Interviewer: How does a nanobody grip a surface where greasy side chains, exposed backbone and charged groups lie close together? That is the problem posed by this HTH LytTR-type domain-containing protein from Hymenobacter.

The target sequence is: MRLAEVWLFEISGSYTQIYFDQHRPLIPRTLQHLEQRLDGRVFFRANRQQIINLNWVESIEPWFSNTLKIRLRGGPEVEVSRQQSGRFRELLSL

The starting nanobody is: QVQLQESGGGLVQPGGSLRLSCAASGTTLSLNIVGWYRQAPGKERELVASIFPAGALLYAESVEGRFTISRDNVKNTLYLQMNSLKPEDTAMYYCRDRNTESWGQGTQVTVSS

Predicted starting complex, target first:
Amino acid sequence: MRLAEVWLFEISGSYTQIYFDQHRPLIPRTLQHLEQRLDGRVFFRANRQQIINLNWVESIEPWFSNTLKIRLRGGPEVEVSRQQSGRFRELLSL
Amino acid sequence: QVQLQESGGGLVQPGGSLRLSCAASGTTLSLNIVGWYRQAPGKERELVASIFPAGALLYAESVEGRFTISRDNVKNTLYLQMNSLKPEDTAMYYCRDRNTESWGQGTQVTVSS
């Protein structure tokens, strides 16, 4: 499994579910742990439950209460929380 | 060595159009988050438009509907089509490759009657 092929990390109970191609393995690591280890130029913490691969972002639109709605290739949607939407804009050097 | 070279700026009347180009070398624009930024005198540099590797587009509210960002992967070139230009669009326009943290030298756009 190569990190470049991972498009989503998502909390699943006490585990983190990895979305990699058609595979959905579970790992005993927190999103906080992953966030510290992953390349922040590629992976972005969208909210408390999800880390996304920015290379998979197909569309971005403003959403309620200063959040963003992101669609990934293949159709999955992820909401960027209000707190993280500020960081998302900083990632673009605003 | 990454190089970004903007062109296409100039003097134009309100309501006119310009097309900016940013030719890149030392980086592959289609693999990176890339975009156009502008800085007017006495103001901070601001995002105008960005395009993501998988095709997502992001525009500043002030230019939405008037400007179009696009990318030519064969020529490794980023474009900004600017229509319905207004005096407040007057600024130095910069191309940026976020992944390499690279900036071009800028091209001046001046919108004045």

Designer: All the structures and effects here are computed, not measured. Numbering runs sequentially along each chain, without an antibody scheme.

At the start, the binder's CDR2 lies along a target strand, with a backbone hydrogen bond from binder A56 to target E58. Binder F52 rests against the target's V57, I60, F88 and L92, and framework residues Y37 and L47 also meet that L92. In CDR3, R98 reaches the target's R41 and L91.

Interviewer: Does the first candidate, R96Y/N99E, improve predicted binding?

Designer: No, it is on a par with the start, which stays. In CDR3, R96 only grazes the target's L91, L92 and S93, whereas tyrosine lies against target L94. Glutamate at 99 hardly reaches target R41, just like the asparagine, so the opposite charges form no salt bridge.

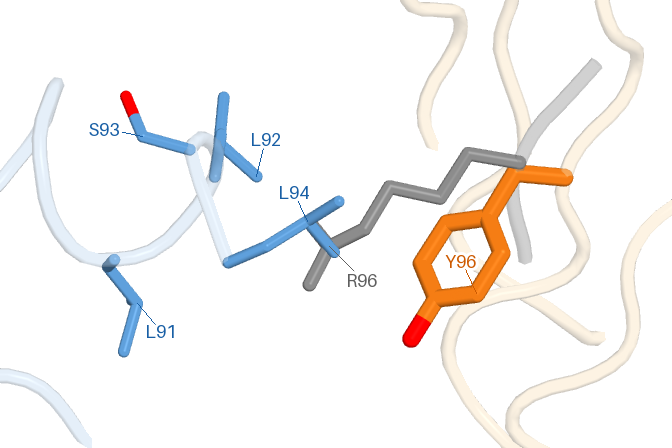
R96Y beside target L91, L92, S93 and L94, with the old side chain gray, the new one orange and target residues blue. Dashes in these pictures mark polar contacts in a single prediction; only those that persist from model to model count as bonds in the text.

Interviewer: Where does L57H land relative to the starting design?

Designer: About level in the prediction, so it is left behind. Leucine and histidine at this CDR2 position both just brush target I60, which probably explains the indifference.

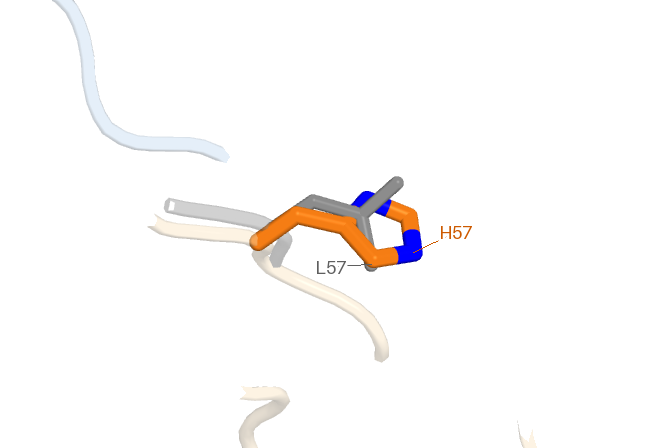
L57H, with no target residue near enough to be drawn.

Interviewer: Would P53V/A56N be worth keeping?

Designer: No, predicted binding declines sharply. Originally, binder P53 touches target N55, and binder A56 fits against the target strand from V57 to I60. The candidate has no reliable placement on the target. Losing proline's rigidity or crowding the strand could be responsible, but the pair cannot be separated.

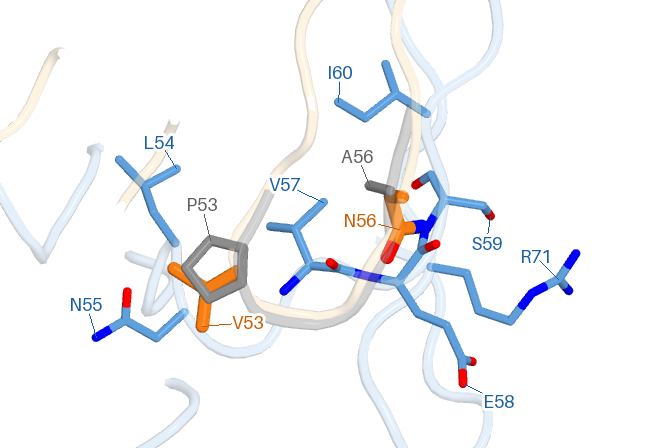
P53V/A56N laid onto the earlier design's pose, near target L54, N55, V57, E58, S59, I60 and R71.

Interviewer: Does G55F reduce affinity?

Designer: Yes, predicted affinity falls. Like the glycine, the ring makes only marginal contact with target V57 and E58. Nearby, binder A54 trades target R73 for E58, and binder F52 gains target L54. Those shifts don't explain the decline; perhaps the CDR2 turn needs glycine's backbone freedom.

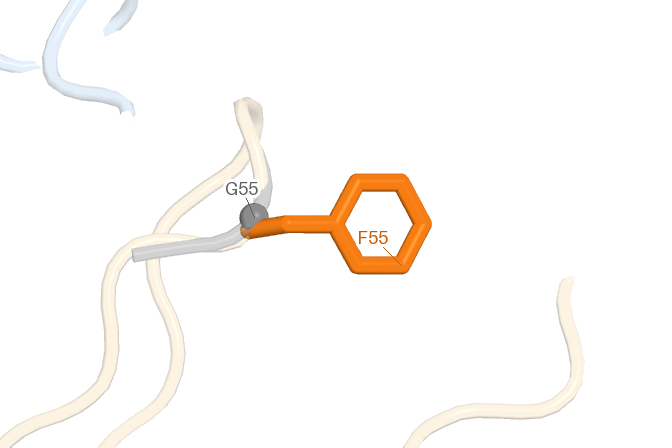
G55F, with no target residue within drawing range.

Interviewer: Would R96K/N99L help or hurt?

Designer: Neither, really, in the model, so the start remains the best design so far. Lysine at 96 is as peripheral as the arginine, skimming target L94. Leucine at 99 settles against target R41, and the binder's I33 and L58 gain contacts, but there is no clear net benefit.

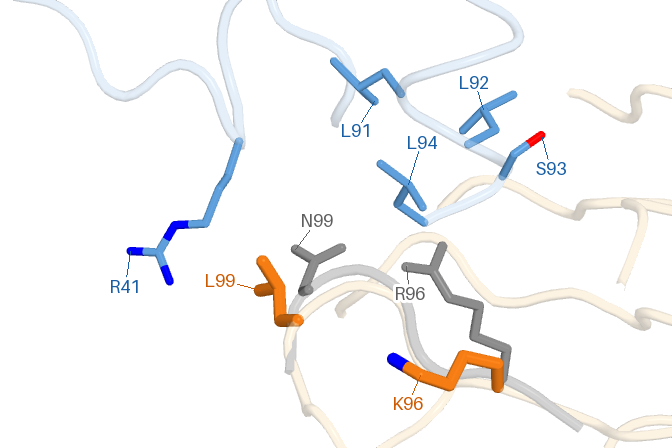
R96K/N99L with target R41, L91, L92, S93 and L94.

Interviewer: Does A54N/R98F improve binding?

Designer: No, predicted binding drops steeply. Before, binder A54 sits against target W56 and R73, and binder R98 hydrogen-bonds to the backbone of target R41 and L91. Afterward, no dependable pose emerges. With CDR2 and CDR3 both altered, neither substitution can take the blame alone.

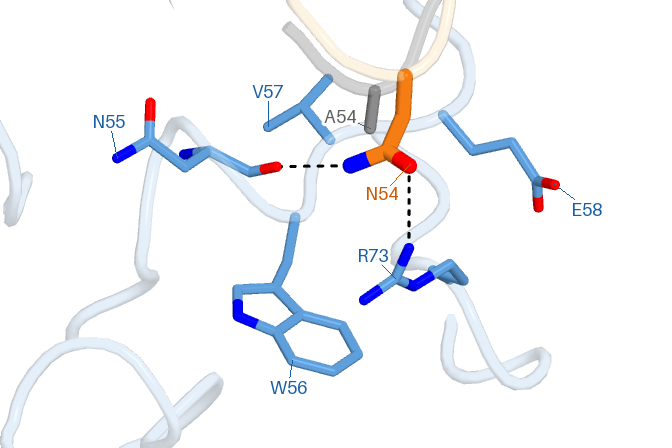
A54N with target N55, W56, V57, E58 and R73.

Interviewer: Where does A56H land?

Designer: Far below the start, as computed. Histidine still touches the target's E58, S59 and I60, but loses V57 and the backbone hydrogen bond to E58. Binder L47 also leaves target L92, and binder F52 leaves target F88, despite new CDR3 contacts elsewhere. I infer that bulk here pushes the backbones apart, which would fit the earlier asparagine candidate too.

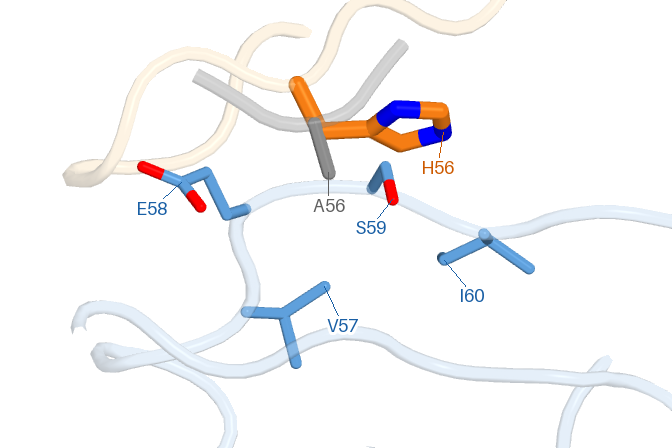
A56H beside target V57, E58, S59 and I60.

Interviewer: Would F52L be worth adopting?

Designer: No, modelled binding declines. Leucine keeps the target's V57 and L92 but no longer reaches I60 or F88. It is still hydrophobic, so the size and flat shape of phenylalanine seem to matter for spanning this patch.

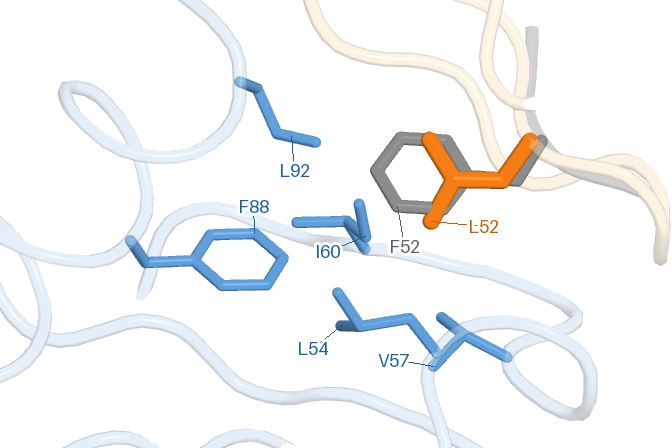
F52L among target L54, V57, I60, F88 and L92.

Interviewer: Does A54Y/L57D reduce affinity?

Designer: Yes, it is expected to. Tyrosine keeps alanine's contacts with target W56 and R73 and adds N55 and E58, while aspartate at 57 remains at the fringe of target I60. Binder E101 gains a salt bridge to target R41, but binder F52 loses target F88. Extra contact at the edge may come at the center's expense, though either substitution could be the cause.

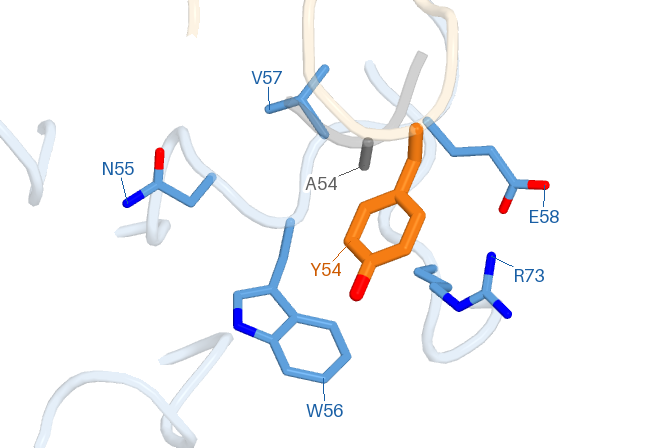
A54Y with target N55, W56, V57, E58 and R73.

Interviewer: Would R98L help or hurt?

Designer: It helps in the prediction, and becomes the best design so far. Leucine gives up arginine's hydrogen bonds to the backbone of target R41 and L91, yet stays against L91. Binder E101 now forms a salt bridge with target R41. Plausibly, removing a positive charge beside that arginine favors the pairing, while leucine suits its nonpolar neighbor.

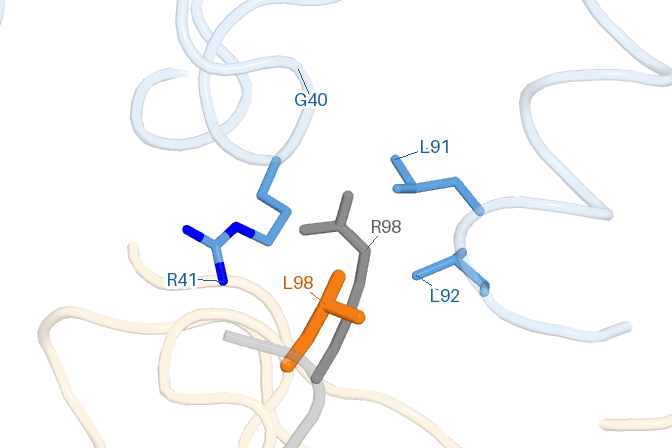
R98L near target G40, R41, L91 and L92.

Interviewer: With L98 in place, does F52L improve binding?

Designer: No, predicted binding declines. Here phenylalanine covers the target's L54, V57, I60, F88 and L92, and leucine retains only V57. Binder L98 also comes away from target L91, suggesting that the ring helps seat the rest of the interface.

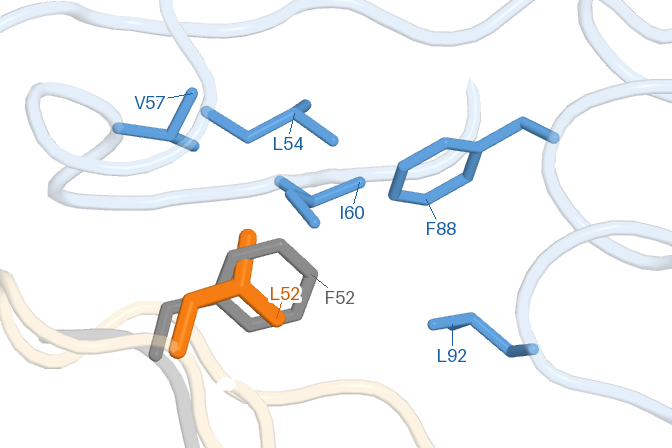
F52L in the R98L design, with target L54, V57, I60, F88 and L92.

Interviewer: Where does N99D land relative to the best design so far?

Designer: Below it, as modelled. Both residues hydrogen-bond to target R41 through their backbone, and aspartate adds no salt bridge. Meanwhile binder F52 loses target V57, and binder L98 loses target L91. As with the earlier glutamate, an acid near arginine does not guarantee a useful pair.

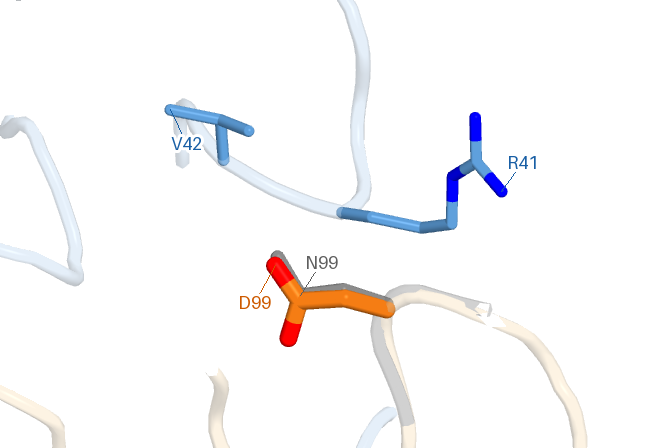
N99D beside target R41 and V42.

Interviewer: Would F52V be worth keeping?

Designer: No, predicted binding falls a long way, and the binder has no trustworthy pose. Valine is shorter than leucine and presumably leaves still more of the hydrophobic patch around target I60 and F88 uncovered.

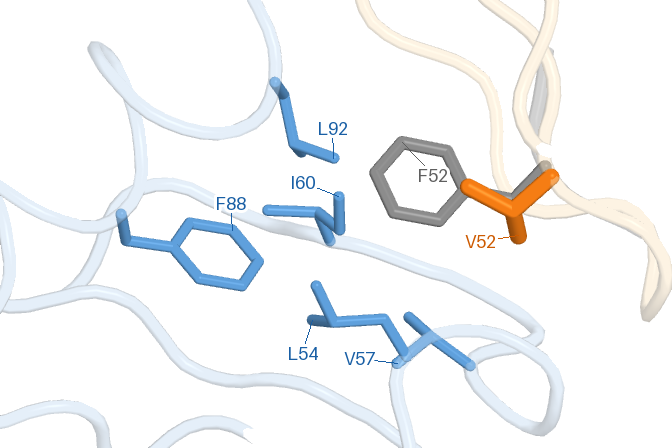
F52V with target L54, V57, I60, F88 and L92.

Interviewer: Does A54E reduce affinity?

Designer: Yes, the predicted loss is large. Glutamate keeps alanine's contacts with target W56 and R73 and even forms a salt bridge with R73, but it also presses close to the negatively charged target E58. Repulsion may contribute. Since the asparagine and tyrosine candidates also fare poorly, albeit with other substitutions, limited room may be the broader issue.

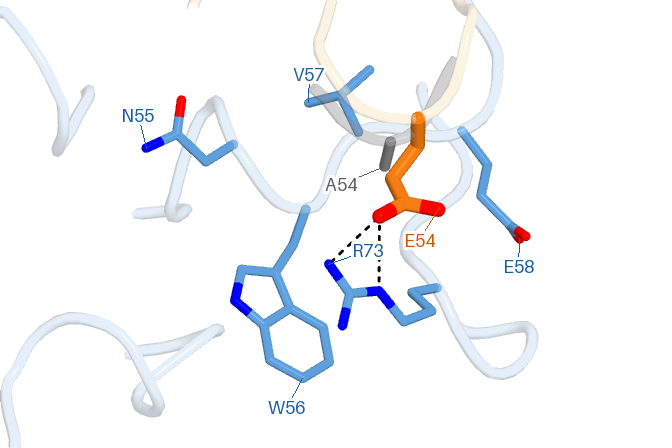
A54E among target N55, W56, V57, E58 and R73.

Interviewer: Would A56G/L58F help or hurt?

Designer: It is predicted to help, and both substitutions join R98L in the best design so far. Glycine sheds alanine's packing on the strand, and its backbone hydrogen bond goes to target V57 instead of E58. At binder position 58, leucine touches only target I60, while phenylalanine also reaches L68, F88, R89 and L92. Binder L98 shifts from target L91 to L92. Wider hydrophobic coverage is a likely explanation, but this candidate cannot apportion the credit.

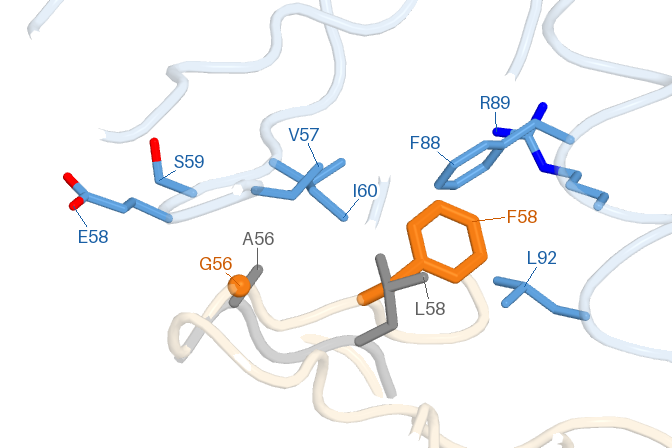
A56G/L58F with target V57, E58, S59, I60, F88, R89 and L92.

Interviewer: Does N99Y improve on that design?

Designer: Yes, predicted binding improves, and the tyrosine is carried forward. Asparagine now scarcely meets target R41, whereas tyrosine lies against it. Binder L98 trades target L92 for R41, and the binder's Y37 and R96 pack against target L94, though R96 loses a hydrogen bond there. An aromatic ring can pair favorably with arginine, which might explain why the earlier leucine candidate, in a different background, shows no such gain.

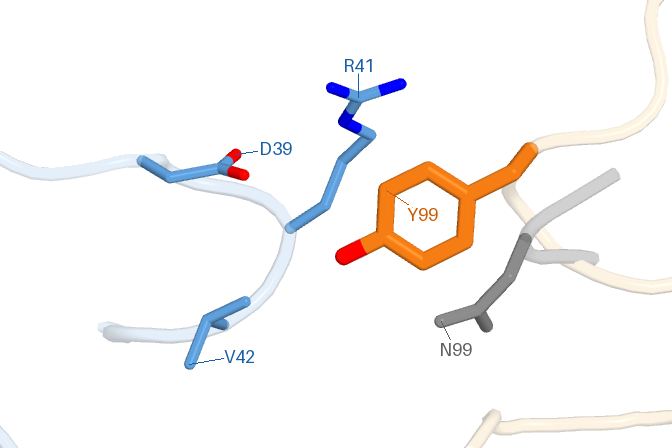
N99Y near target D39, R41 and V42.

Interviewer: Where does F58L land?

Designer: Far below the best design so far in the prediction, so phenylalanine stays. Leucine holds the target's I60 and F88 but loses L68, R89 and L92. The binder's Y37 and L98 also leave target L94, and new contacts from binder Y99 do not compensate. This reversal isolates the ring at 58 as important alongside G56, while glycine's own contribution remains unknown.

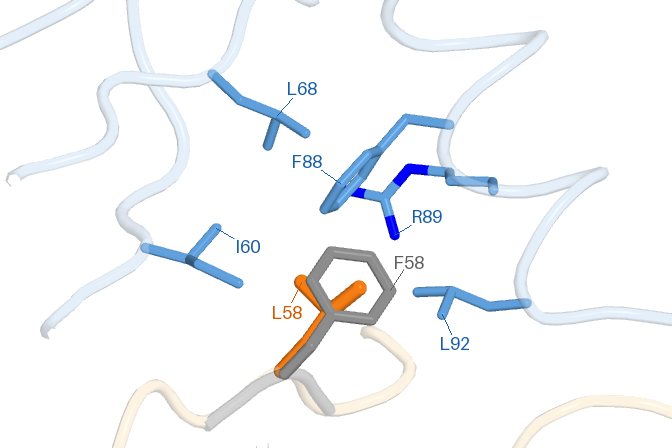
F58L with target I60, L68, F88, R89 and L92.

Interviewer: Which design comes out best overall?

Designer: The one carrying A56G/L58F/R98L/N99Y. Its predicted binding is far better than the start's, and its interface is modelled with confidence.

Its sequence is: QVQLQESGGGLVQPGGSLRLSCAASGTTLSLNIVGWYRQAPGKERELVASIFPAGGLFYAESVEGRFTISRDNVKNTLYLQMNSLKPEDTAMYYCRDLYTESWGQGTQVTVSS

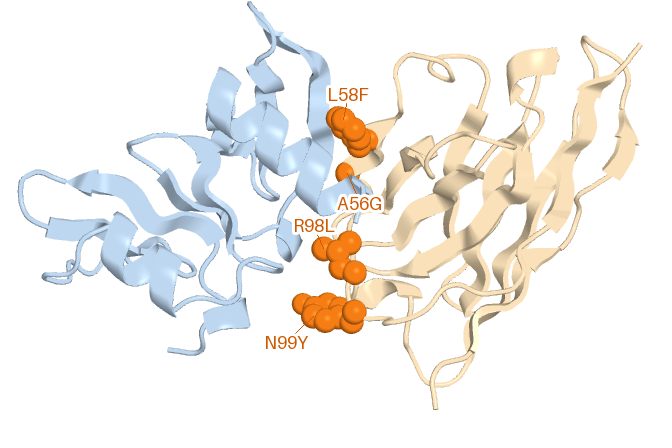
The final complex, with the target pale blue, the binder pale orange and side chains that differ from the start as orange spheres.

Interviewer: So what does this target want from a binder?

Designer: The predictions favor aromatic rings at binder positions 52 and 58, covering the hydrophobic surface around target I60, F88 and L92. Binder I33 meets target L54, while framework Y37, L47 and W103 meet the target's end, from L92 to L94.

Along the target strand, they favor a compact CDR2, with alanine at 54 and glycine at 55. A tiny residue at 56 allows backbone hydrogen bonds to target V57 and E58. In CDR3, they favor leucine at 98, against target R41, L91 and L94, and tyrosine at 99, against R41. Binder positions 57 and 96 appear more tolerant, on limited evidence.

They argue against shrinking the ring at 52 or 58, adding bulk at 54 through 56, or placing an acid at 54 or 99 just because a target arginine is nearby.